Student: The target is a tRNA-binding protein from an Acidimicrobiaceae bacterium: MSPTGKFHRIDPEGLPYHPESLQRKPDVGLSELLALDVRVGRVVSVEDNDGARDPAYAISVDFGPAIGLLVTSAKVRNYGVDQLLGRLVVGVINLGSRKIASVLSEFLILGALMPDGTVKLLGFDDAEVVPGMSIG

The starting design is a 66-residue minibinder: QSWSPERVERVYERIRALGGEMSPAVRKRFRLMVRAIPPESAEGSLRNFVRIASEDLGRDVSALLQ

Computed backbone of the complex, before any changes:
């Protein structure tokens, strides 16, 4: 199985995450972007993912009343629990679920992919942003 | 309209009664949800969980939401 199938990695050595080394992807249509269900959520729980080979948290996110709570395993140990709890995040919620260690991974948390394999999470400038809002 | 707190708790109890029929991963998923869910998101969370549980069990348990 190729390492390219793992979250947050497109290269097993980590090199493609350097901005100057990433090739531009081919053009796609707007419909490809709109097929993704990308939502704002709020982190409501952070726990260790004990069975993961790489350090990860099991993160529960409230995506609002219509969607409800989803859980993911995310390599964001560069954050403390107090920095994550209550934080607004961006997730792609319609990729299906995967089991990672003992945790079902039900959404992909988005952020800047760092060369060391961590993710620097997106944030919002405005207090009017609420869970369940769509990203477009 | 959104579910009452009493209905949410009844659905929780019905899901707990599945017990060891659910895989360890799905049981953990339930615990994470119960611990963390805001009341206003409980109905959506439980509808999603029942779908997960049905897939895990190989049978439709959506009647638990009644």
């Amino acid at each position: 199985m190729s390492p390219t199938g793992k979250f947050h990695r497109i290269d097993p050595e980590g090199l493609p995450y350097h901005p100057e080394s990433l090739q531009r992807k081919p053009d796609v249509g707007l419909s490809e972007l709109l097929a993704l269900d990308v939502r704002v959520g709020r982190v409501v729980s952070v726990e260790d993912n004990d069975g993961a080979r790489d350090p990860a948290y099991a993160i529960s996110v409230d995506f609002g009343p219509a969607i409800g709570l989803l859980v993911t395993s995310a390599k964001v140990r560069n954050y403390g629990v107090d920095q994550l709890l209550g934080r607004l995040v961006v997730g792609v919620i319609n990729l299906g679920s995967r089991k990672i260690a003992s945790v079902l991974s039900e959404f992909l948390i988005l952020g800047a992919l760092m060369p060391d394999g961590t993710v620097k999470l997106l944030g919002f400038d405005d207090a009017e942003v609420v869970p369940g809002m769509s990203i477009g | 309209q959104s579910w009452s707190p009493e209905r949410v708790e009844r659905v929780y109890e019905r899901i707990r009664a599945l017990g060891g029929e659910m895989s360890p991963a799905v049981r953990k998923r339930f615990r994470l949800m119960v611990r963390a869910i805001p009341p206003e998101s409980a109905e959506g969370s439980l509808r999603n969980f029942v779908r997960i549980a049905s897939e895990d069990l190989g049978r439709d348990v959506s009647a638990l939401l009644q």

Where do they meet?

Tutor: The binder's second and third helices and their connecting loop cover target strands carrying the nonpolar V44, L69 and V71, flanked by the acidic E47, D62 and E106. Every structure and binding effect here is a computational call from a model, with nothing measured. Each candidate is compared with the baseline, the best design so far.

Student: Would K28I + M33F + S45D + I52L hurt how this binder sticks?

Tutor: Yes, it's predicted to hurt badly, and no reliable pose emerges. In the baseline, binder K28 hydrogen-bonds to target S102, while M33 and S45 rest on target L69, S45 also bonding to its backbone. Isoleucine cannot make K28's bond, and aspartate brings charge beside a nonpolar residue, but no single mutation can be blamed.

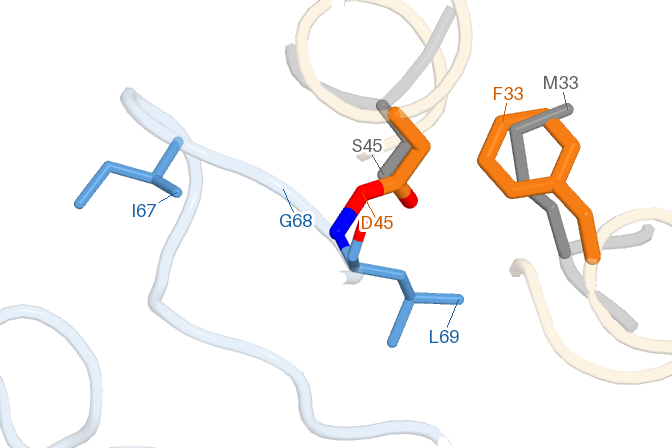
Binder S45D and M33F near target I67, G68 and L69, with old side chains gray, new ones orange and target residues blue. Only one of the repeated predictions is pictured each time, with dashes for its possible hydrogen bonds; only those that persist from model to model count as bonds in the text.

Student: I'm worried A25L + R29L + P38E + E40L might wreck binding. Should I be?

Tutor: Yes, binding is predicted to worsen sharply, with no dependable placement. Leucine cannot reproduce binder R29's salt bridge to target E106 or its hydrogen bond to the L69 backbone. E40L removes an acid near target D62, but P38E adds another.

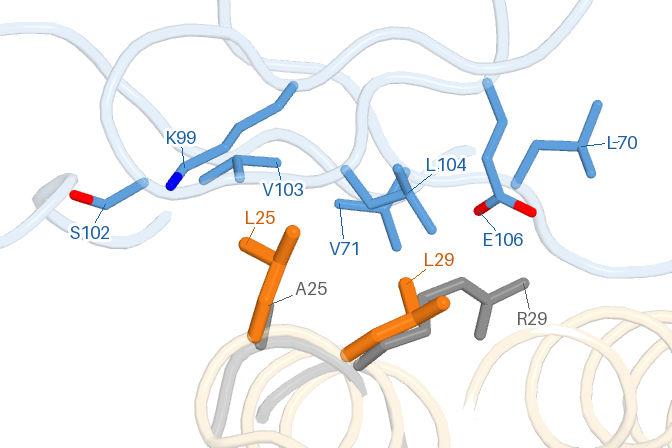
Binder R29L and A25L near target V71, K99 and E106.

Student: How would binding shift with N48D alone?

Tutor: It would likely weaken. Binder N48, on the third helix, only grazes target L69, L70 and E106. Aspartate probably repels E106, and binder R29 also stops nestling against V71 and E106.

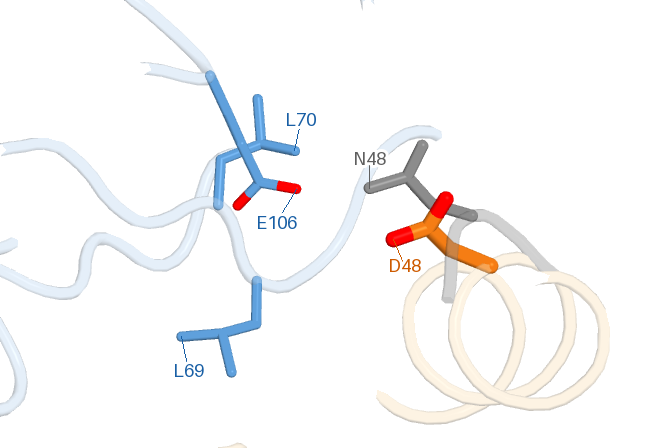
Binder N48D beside target L69, L70 and E106.

Student: How would K28L + R29F + L32Y + P38D change the interaction?

Tutor: The prediction is that they would weaken it. Binder Y32 gains a hydrogen bond to target E47, but L28 loses the bond to S102, and F29 keeps only its contact with V71. D38 also sets a negative charge beside target D62. Those costs plausibly outweigh the gains.

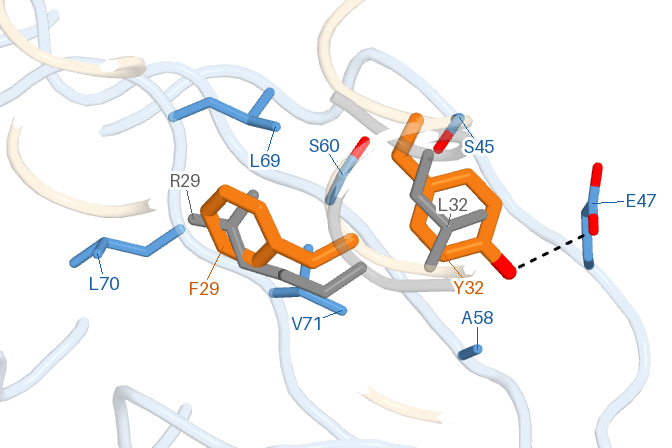
Binder L32Y and R29F near target E47, A58 and V71.

Student: Would R29D + M33L + A36H + E40I hurt binding?

Tutor: Yes, severely, by prediction; the model finds no convincing arrangement. Binder position 29 turns acidic where it paired with target E106, and histidine adds bulk where binder A36 meets target V44. Either could contribute.

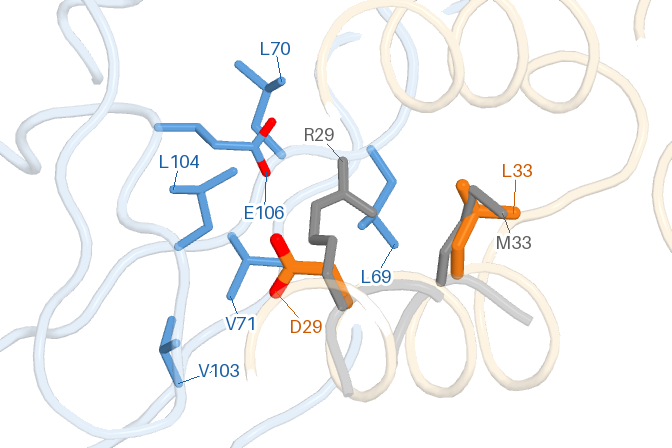
Binder R29D and M33L near target L69, V71 and E106.

Student: Should I worry about S41F?

Tutor: Yes, binding is predicted to worsen. Serine in the binder's loop hydrogen-bonds to target D62 and the G64 backbone. Phenylalanine gives that up to lean on target P65, apparently a poor trade.

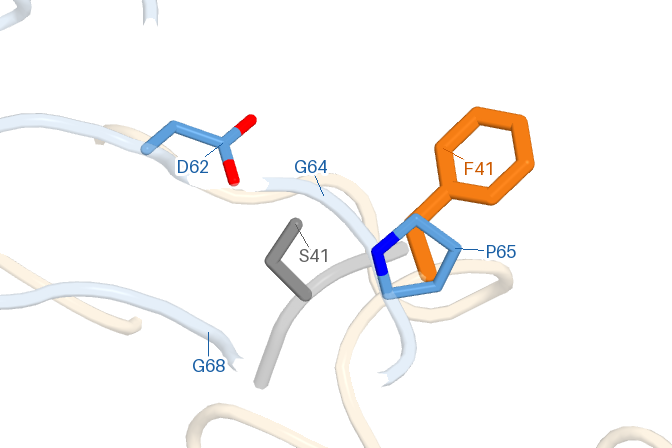
Binder S41F near target D62, G64 and P65.

Student: How would binding shift with L32K + R35Q + G44K + N48S?

Tutor: It would likely weaken greatly, and the pose becomes uncertain. Binder L32 lies against target E47 and V71, and R35 pairs with E47. The candidate puts a charge at that nonpolar contact, neutralizes position 35 and lengthens tiny G44. Their effects can't be separated.

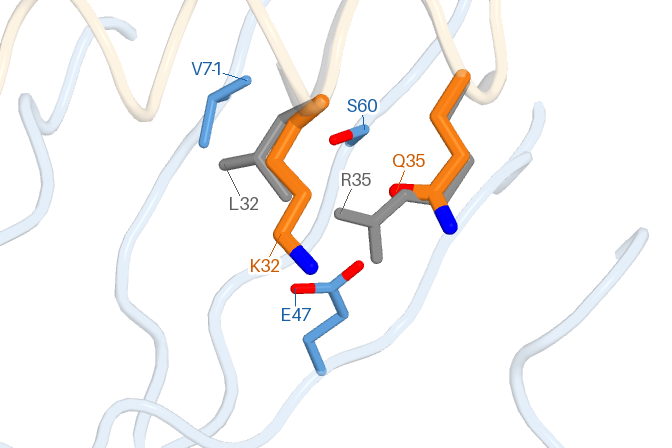
Binder L32K and R35Q, overlaid on the baseline's pose, near target E47, S60 and V71.

Student: How would P38S change the interaction?

Tutor: It should strengthen it, by the model's reckoning. Proline in the binder's loop merely rests against target D62, whereas serine's hydroxyl hydrogen-bonds to it. Binder N48 also settles against target L70 and bonds to the backbone of I67 and L69, so the benefit may extend beyond the loop. P38S joins the baseline.

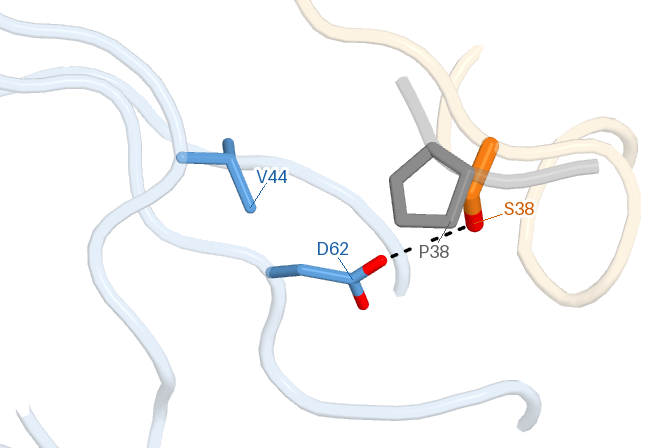
Binder P38S near target V44 and D62.

Student: Would N48H hurt binding?

Tutor: Yes, it's predicted to hurt a lot. Histidine stays on target L70 and hydrogen-bonds to E106, but gives up asparagine's backbone bonds. Binder S38 and S41 also let go of target D62, which may explain the size of the drop.

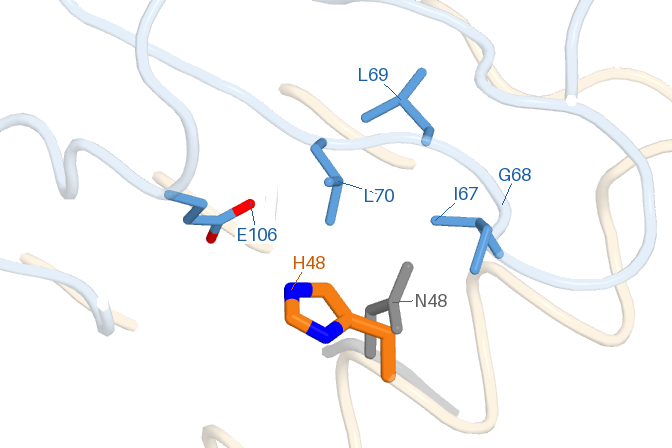
Binder N48H near target I67, L69, L70 and E106.

Student: I'm worried about R31Q. Should I be?

Tutor: No, it seems to leave predicted binding alone. Binder R31, on the second helix, loses its salt bridge to target E47, and K28 loses its bond to S102. Perhaps binder R35 is partner enough for E47. The baseline keeps R31.

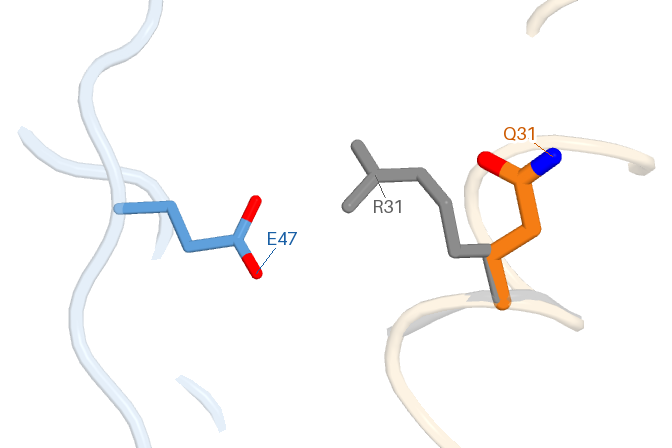
Binder R31Q beside target E47.

Student: How would binding shift with G44A?

Tutor: It would probably strengthen. Binder G44 only brushes the target's loop around I67, while alanine's methyl group sits against that residue. Alanine also favors helices, so it may steady the third one. G44A is carried forward.

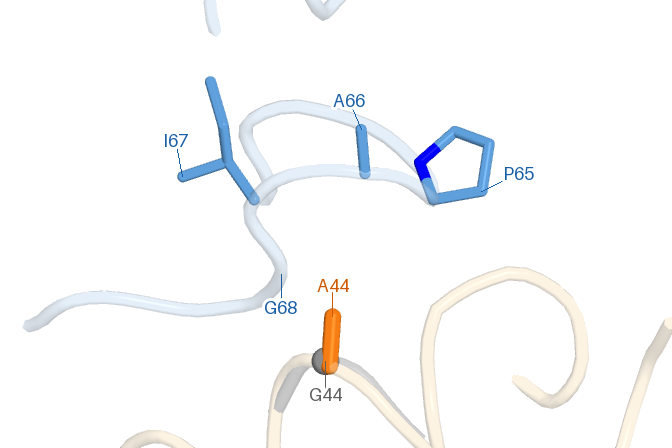
Binder G44A beside target P65, A66, I67 and G68.

Student: How would N48H change the interaction on this new baseline?

Tutor: It's expected to weaken it. Histidine again trades backbone bonds at target I67 and L69 for a bond to E106, and binder S45 and I52 lose packing against L69 and E106. This time the bonds to D62 survive, which could be why the penalty is smaller.

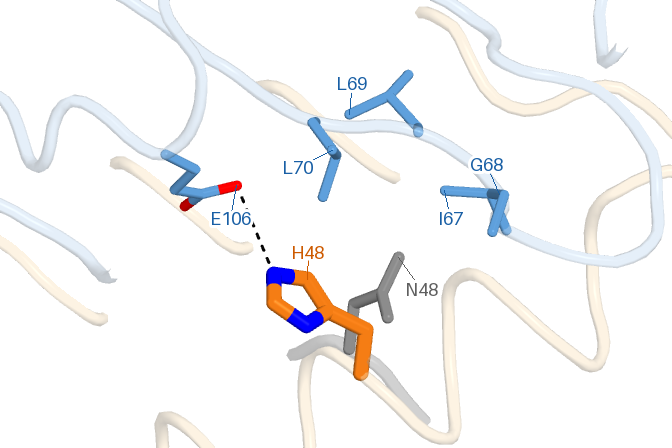
Binder N48H among target I67, L69, L70 and E106.

Student: Would R29L + R31H + M33L + N48D hurt?

Tutor: Yes, the predicted loss is large, with no trustworthy pose. Target E106 loses its positive partner, binder R29, and could face an acid at binder position 48. That seems a likely cause, though R29 is never changed alone.

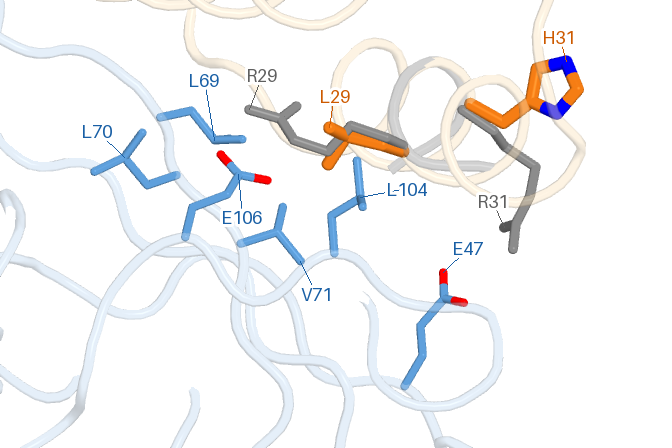
Binder R29L and R31H, overlaid on the baseline's pose, near target E47, V71 and E106.

Student: Might A36Q wreck binding?

Tutor: Yes, binding is predicted to worsen greatly. Binder A36, late in the second helix, sits on target V44; glutamine keeps that contact and reaches target S45 too. The contacts don't explain the drop, though a long polar side chain may fit poorly there.

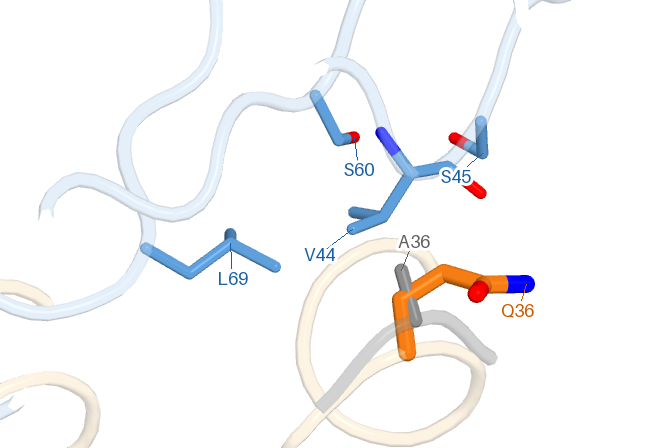
Binder A36Q near target V44, S45 and L69.

Student: How would binding shift with S2L + Y12I + R35K + N48H?

Tutor: It would probably strengthen, so all four enter the baseline. Binder positions 2 and 12 make no lasting target contact before or after, and K35 preserves the salt bridge to target E47. H48 makes the same trade for E106 that scores worse alone. The contacts don't account for the gain; the accompanying mutations may offset histidine's cost or change how it fits.

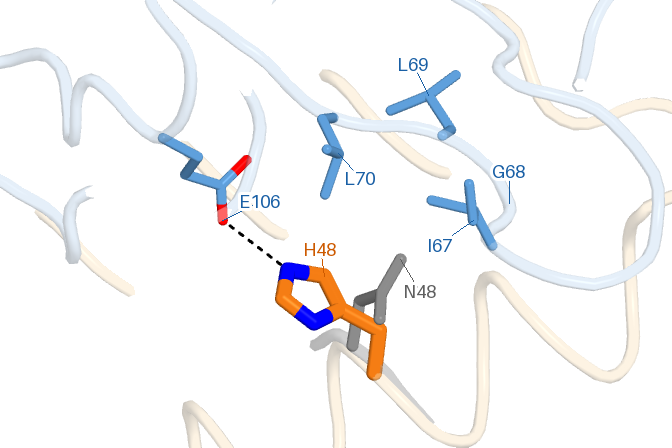
Binder N48H near target I67, G68, L69, L70 and E106.

Student: How would V26I + L32H + K35D + I52Q change the interaction?

Tutor: It's predicted to weaken it greatly. Binder H32 and Q52 gain hydrogen bonds to target E47 and E106, respectively, and I26, like valine, only skims L104. But D35 replaces a salt bridge with like charges at E47, a plausible source of the loss.

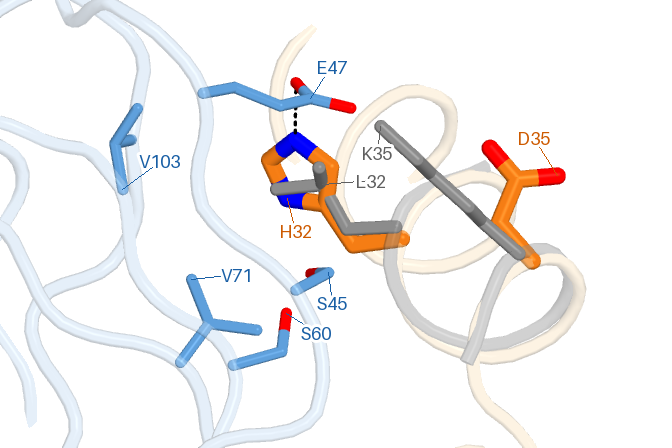
Binder L32H and K35D near target S45, E47 and V71.

Student: Which design comes out best?

Tutor: The one carrying S2L + Y12I + R35K + P38S + G44A + N48H, predicted to bind far better than the start, with a confidently modelled interface: QLWSPERVERVIERIRALGGEMSPAVRKRFRLMVKAISPESAEASLRHFVRIASEDLGRDVSALLQ

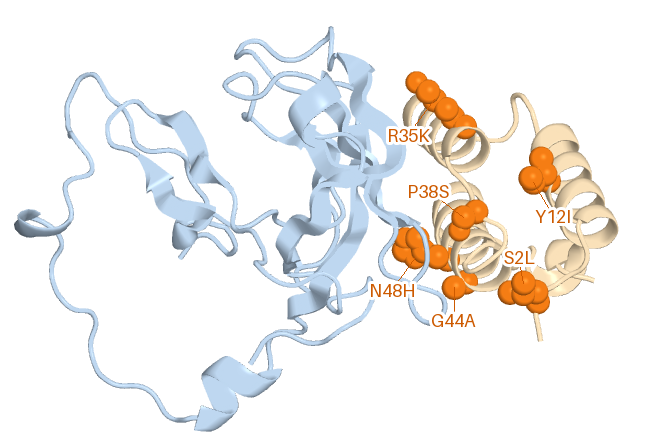
The final complex, with the target pale blue, the binder pale orange and side chains that differ from the start as orange spheres.

Student: So what does this target want from a binder?

Tutor: The predictions favor positive or hydrogen-bonding partners for its acids: binder R29 for target E106, lysine or arginine at binder 35 for E47, and serines at 38 and 41 for D62. Binder R31 seems dispensable.

They favor modest nonpolar side chains against its nonpolar ones: binder A36 on target V44, A44 on I67 and L32 on V71. Binder K28 and S45 add hydrogen bonds to target S102 and the L69 backbone, though the evidence for these, and for R29, L32 and position 35, comes only from grouped mutations. At binder 48, asparagine beats histidine as a lone choice; histidine does well only in combination.

They disfavor acids facing the target's acids, as at binder 48 and probably 29, 35 and 38, along with glutamine at 36 and phenylalanine at 41.